# Reshaping a minibinder against an ArsR-type protein

The target is an HTH arsR-type domain-containing protein from Bacillales, a member of a family of helix-turn-helix DNA-binding regulators. The site centers on a helix of mixed polar, charged and hydrophobic side chains, with a strand nearby.

Target sequence: MRSHYETEMAKAAKALSDPIRMKILTMIKMGRQPDYQSPVCTFEPAAVCPADLQLKLGDVSPSKLSYHLKELKDEGYIKECREGKRHYYSLQPERLKQFTKDLSWLYE

The starting minibinder, 83 residues long: MIQEYINELDELEQFVVKDAFISKAARERFIEENGYEPTVNDLGEALLAEAEDESEREKHREIVEPFLEFMAENGYTSEDLLQ

Backbone model:
Amino acid sequence: MRSHYETEMAKAAKALSDPIRMKILTMIKMGRQPDYQSPVCTFEPAAVCPADLQLKLGDVSPSKLSYHLKELKDEGYIKECREGKRHYYSLQPERLKQFTKDLSWLYE
Amino acid sequence: MIQEYINELDELEQFVVKDAFISKAARERFIEENGYEPTVNDLGEALLAEAEDESEREKHREIVEPFLEFMAENGYTSEDLLQ
Repeated sequence: MRSHYETEMAKAAKALSDPIRMKILTMIKMGRQPDYQSPVCTFEPAAVCPADLQLKLGDVSPSKLSYHLKELKDEGYIKECREGKRHYYSLQPERLKQFTKDLSWLYE
Repeated sequence: MIQEYINELDELEQFVVKDAFISKAARERFIEENGYEPTVNDLGEALLAEAEDESEREKHREIVEPFLEFMAENGYTSEDLLQ
């Protein structure tokens, strides 16, 4: 019981513990910007394609971006939607709310 | 065909395969550092060696190893990547 909390909290925190992943989260929260070139997602108009993120993260290699997005997706901080061959990412704020709630146990 | 395999991958998997195996920069770096033309396996290992931790290495390995198996099963070499 207690060991599940410690393990799960460590995994959740590790996904957020990288400045590049935090920048990606910020960009996804802000949604599409006027200079983004990818088509708009019909189900989530604010969702962002990896190609647009890559252009804004010029110092991050395509392989590193792929890894960072998968880390965030696997822990549930972002969700992925596909339309044709395109992938779209949107924030899952309820996951962050849950992390904050779980973390608060330590000081309440 | 190699391109047909790549086209069946999702976008993020394509990022990894293209970065490791298709990129001229990756091939040129290998030659500069080692003094010889890389094999397909050499290119795959070079990408995995760039990983900062085991989590990154394992996520990339999940993409790299199947591509290496595909290349080997079909008798493709790194010279076939130049086409």

All structures and binding outcomes here are computed predictions, not measurements.

## D19F and E56M

The binder's Asp19 touches target Pro62 and hydrogen-bonds to Ser63, while its Glu56 meets target Tyr67 and forms a salt bridge with Lys64. Set against the starting design, the double mutant shows inferior predicted binding and is dropped. It has no reliable placement. Losing those polar bonds may be why, though neither swap can be blamed alone.

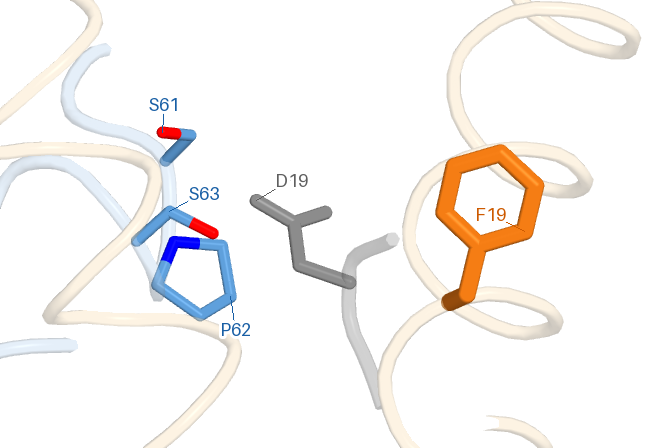
D19F overlaid on the earlier pose, with the old side chain gray, the new one orange, and target Ser61, Pro62 and Ser63 blue. Each close-up shows one of several predicted models, with close polar atoms joined by dashes; the discussion ignores those that don't recur across predictions.

## F15M

Phe15, in binder helix 2, rests on target Pro50 and Pro62. With F15M, predicted binding is enhanced, making this the best design so far. Methionine keeps both prolines and adds target Leu65 and Ser66, suggesting that a flexible chain fits this patch better than a rigid ring.

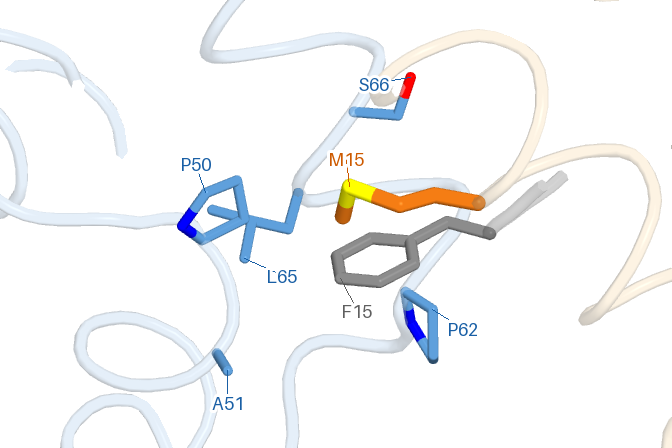
F15M among target Pro50, Pro62, Leu65 and Ser66.

## M15W

Tryptophan now replaces that methionine against target Pro50, Pro62, Leu65 and Ser66. The predicted effect is weaker binding, so Met15 stays. The large ring reaches target Ala51 and Gln54 but leaves Ser66, and binder Leu12 loses target Lys70. Extra bulk may disturb the neighboring fit.

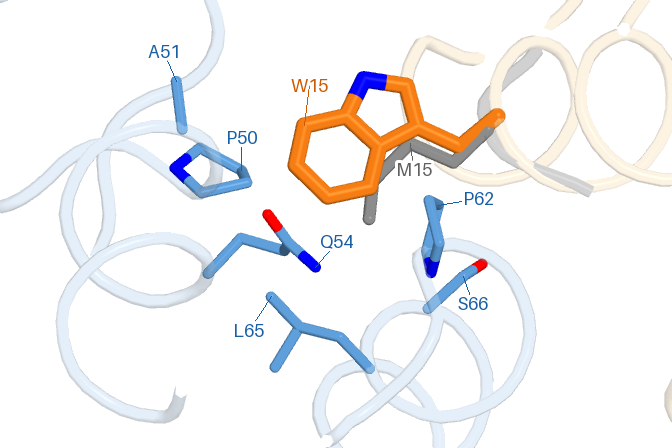
M15W with target Pro50, Ala51, Gln54, Pro62, Leu65 and Ser66.

## E8S and E11M

Glu8, in binder helix 1, has no lasting target contact, while Glu11 in helix 2 touches target Pro50 and hydrogen-bonds to His87. Relative to the best design so far, this mutant is predicted to bind better, and both swaps carry forward. Met11 simply lies against target His87. The contacts do not explain the gain, and either swap could be responsible.

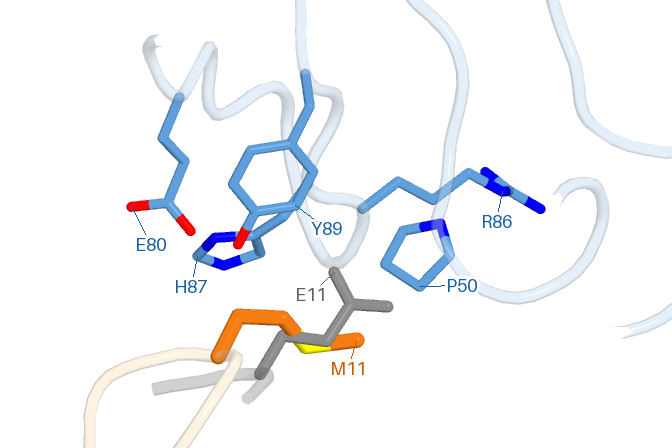
E11M near target Pro50, Glu80, His87 and Tyr89.

## E56R

Glu56, in binder helix 5, pairs with target Lys64 and leans on Tyr67. The E56R mutant is expected to bind far less strongly and is discarded. Its position on the target is uncertain, but a positive charge beside Lys64 plausibly turns attraction into repulsion.

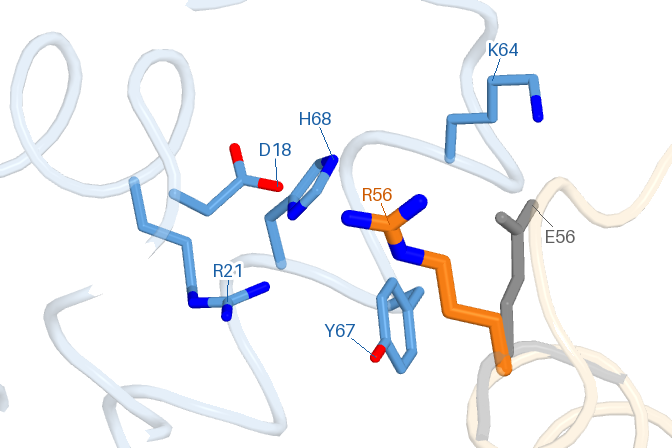
E56R overlaid on the earlier pose, near target Asp18, Arg21, Lys64 and Tyr67.

## E56R and K59Q

The same charge reversal now accompanies a swap at binder Lys59, which touches target Tyr67 and Lys70 and pairs with Glu71. Set against the best design so far, its modelled binding is far inferior, and neither swap stays. Again no dependable arrangement emerges. E56R could account for this, leaving the effect of K59Q unknown.

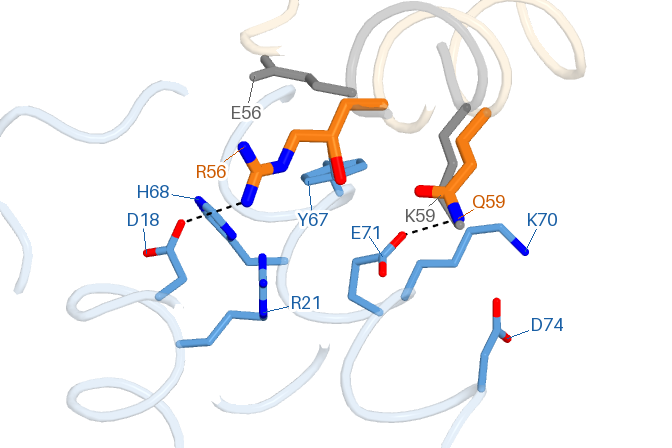
K59Q and E56R with target Asp18, Arg21, Tyr67, Lys70 and Glu71.

## L47F

Leu47, in binder helix 4, only grazes target Ser63. With L47F, predicted binding is greatly diminished, so leucine remains. The ring presses on Ser63, and binder Glu50 loses its backbone hydrogen bond to target Lys64. The larger side chain may wedge the surfaces apart.

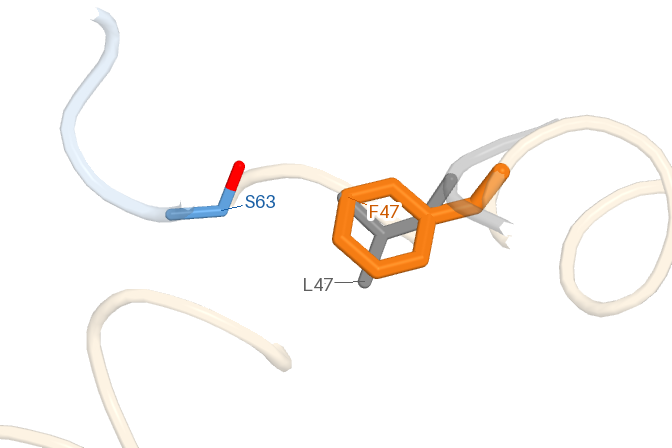
L47F beside target Ser63.

## E52Q

Glu52, in a binder loop, forms another salt bridge with target Lys64. With E52Q, binding is expected to be neither stronger nor weaker, and the swap is not adopted. Glutamine hydrogen-bonds to target Asp18 instead, which may offset the lost charge pair.

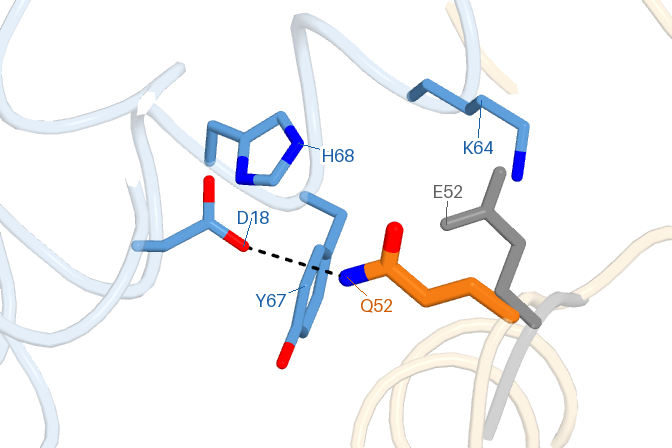
E52Q near target Asp18, Lys64, Tyr67 and His68.

## K59Y

Lys59, in binder helix 5, runs along target Tyr67 and Lys70 and forms a salt bridge with Glu71. Relative to the best design so far, K59Y is predicted to bind far better, and it is kept. Tyrosine gives up the bridge, retains Tyr67 and Lys70, and hydrogen-bonds to target Ser66. The gain may come from that bond, the ring's broad packing surface, and the removal of a positive charge beside Lys70.

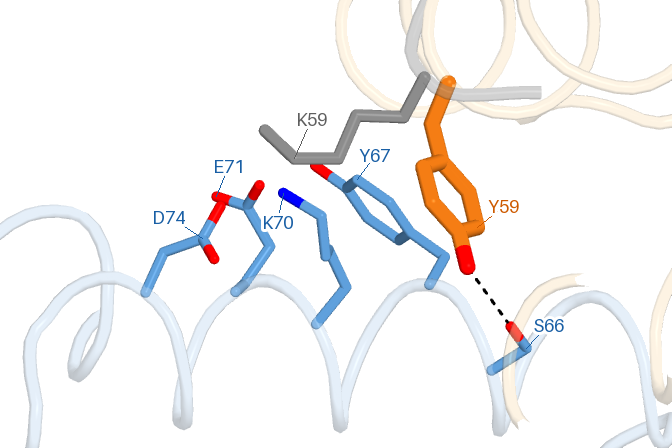
K59Y among target Ser66, Tyr67, Lys70 and Glu71.

## E13I and L47G

Binder Glu13 and Leu47 just brush target Ser66 and Ser63, respectively. The double mutant is expected to bind much less strongly and is set aside. It cannot be placed with confidence. Glycine may destabilize binder helix 4 or leave a cavity, but the two swaps are not tested separately.

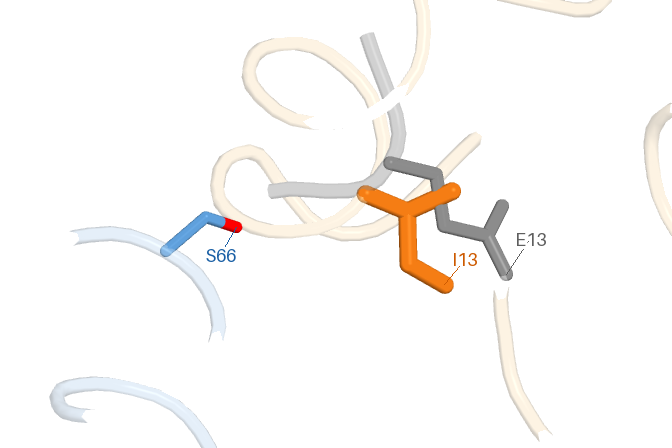
E13I beside target Ser66.

## M15R

Binder Met15 occupies the patch formed by target Pro50, Pro62, Leu65 and Ser66. Compared with the best design so far, M15R has far inferior predicted binding, so methionine stays. Arginine holds only Pro50, and binder Tyr59 loses its hydrogen bond to target Ser66. This largely nonpolar patch probably accommodates a charge poorly.

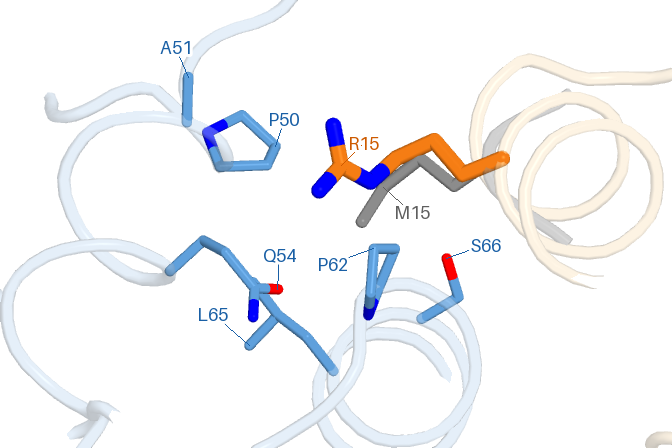
M15R with target Pro50, Pro62, Leu65 and Ser66.

## D19N and E56R

Binder Asp19 hydrogen-bonds to both the backbone and side chain of target Ser63, while binder Glu56 pairs with target Lys64. In this mutant, computed binding is sharply diminished, and both swaps are dropped. Asn19 loses the backbone bond. Arg56 pairs with target Asp18 but sits near the like-charged Arg21, and binder Glu50 lets go of target Lys64. Since E56R is damaging alone, the cost of D19N is unclear.

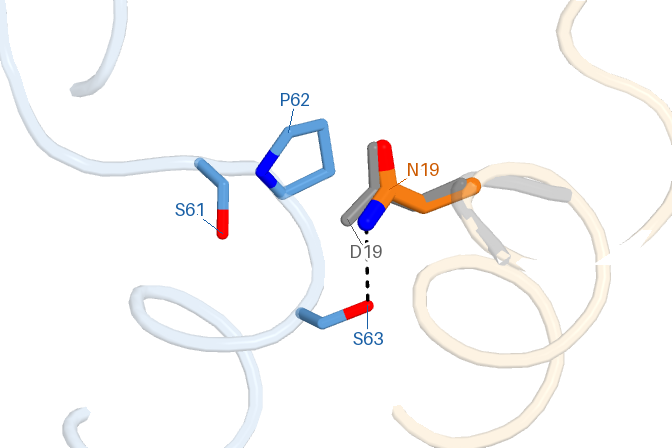
D19N near target Ser61, Pro62 and Ser63.

## S55D

Ser55, in binder helix 5, hydrogen-bonds to target Tyr67. The predicted effect of S55D is that binding gets neither stronger nor weaker, so serine stays. Aspartate still touches Tyr67 and trades the hydrogen bond for a salt bridge with target Lys14, apparently an even exchange.

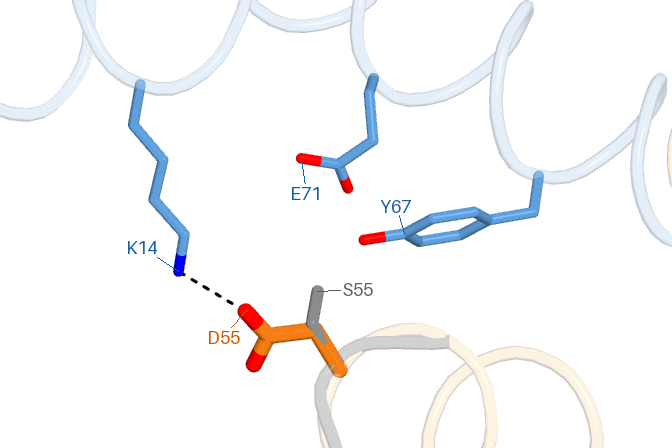
S55D with target Lys14, Tyr67 and Glu71.

## L47F alongside Tyr59

Binder Leu47, still skimming target Ser63, becomes phenylalanine in a design that now carries Tyr59. Relative to the best design so far, the mutant is predicted to bind far worse and is rejected. Although binder Leu12 gains target Tyr89, the ring again meets Ser63 and the bond from binder Glu50 to target Lys64 disappears. The repetition supports crowding as the cause.

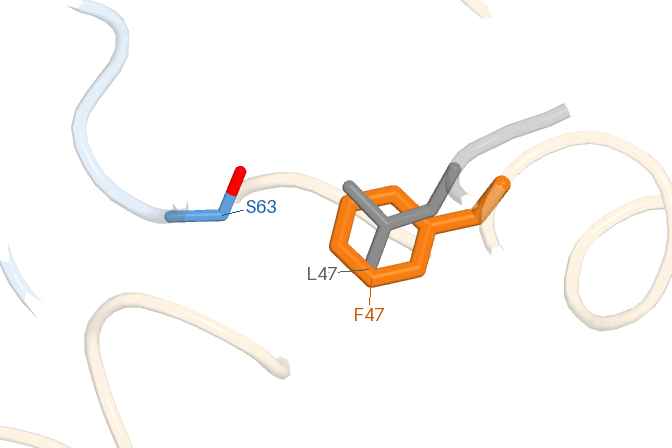
L47F next to target Ser63.

## M11Y and H60L

Binder Met11 rests on target His87, and binder His60 hydrogen-bonds to the backbone of target Ser63. The mutant is expected to bind about as strongly as the best design so far and is not carried forward. Tyr11 adds target Pro50, while Leu60 loses the hydrogen bond and binder Asp10 approaches the like-charged target Glu80. Gains and losses may cancel, or all may be small.

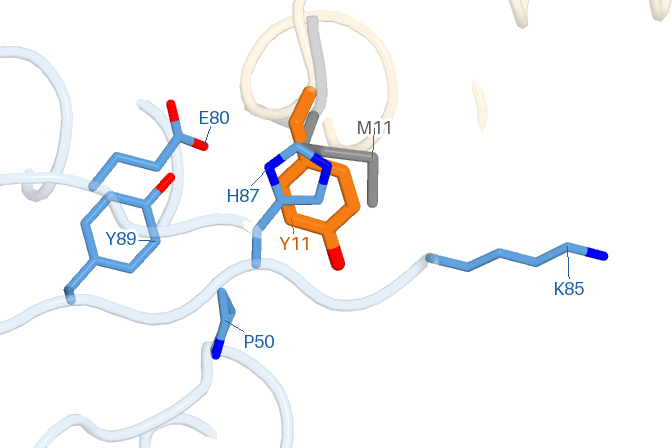
M11Y near target Pro50, Glu80, His87 and Tyr89.

## S55R

Arginine replaces binder Ser55, the hydrogen-bond partner of target Tyr67. Set against the best design so far, its predicted binding is essentially indistinguishable, and serine remains. Arg55 lies against target Lys14 and Tyr67 and forms a salt bridge with Glu71. Opposite charges fare alike here, suggesting that these salt bridges add little net benefit.

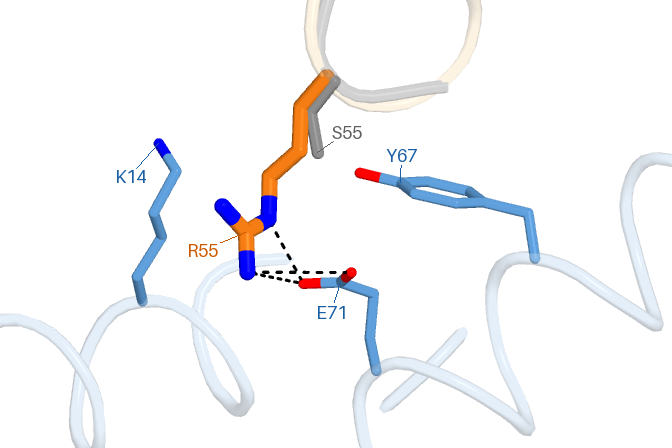
S55R with target Lys14, Tyr67 and Glu71.

## What this target wants from a binder

The best design overall carries E8S, E11M, F15M and K59Y. It is predicted to bind far better than the start, with a confidently modelled interface.

Final sequence: MIQEYINSLDMLEQMVVKDAFISKAARERFIEENGYEPTVNDLGEALLAEAEDESEREYHREIVEPFLEFMAENGYTSEDLLQ

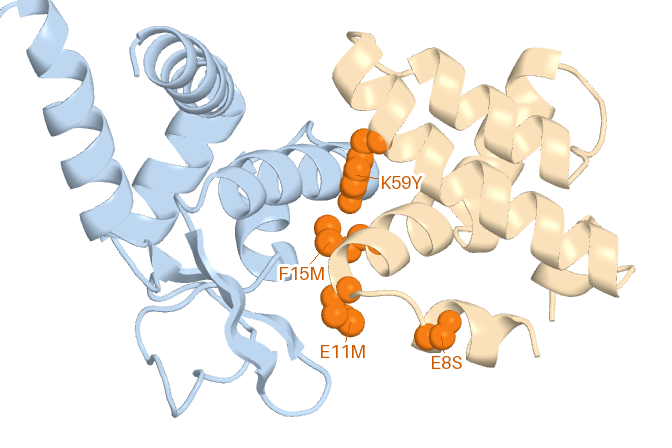
The final complex, with the target pale blue, the binder pale orange and the changed side chains as orange spheres.

Binder helices 2 and 5 carry most of the interface. At position 15, the predictions favor flexible, nonpolar methionine against target Pro50, Pro62 and Leu65, over phenylalanine, tryptophan or arginine. At 59, they strongly favor tyrosine over lysine, packing along target Tyr67 and Lys70 and hydrogen-bonding to Ser66. Binder Ser8 and Met11 are supported only as a pair.

The predictions also favor keeping acidic binder Glu56 opposite target Lys64. Binder Asp19 looks well matched to target Ser63, though it is never changed alone, and binder Leu12 and Val16 supply packing that no swap tests. Binder positions 52 and 55 tolerate the polar alternatives tried.

The clearest things to avoid are arginine at 15 or 56 and phenylalanine at 47, where the predictions favor leucine even though it hardly reaches the target.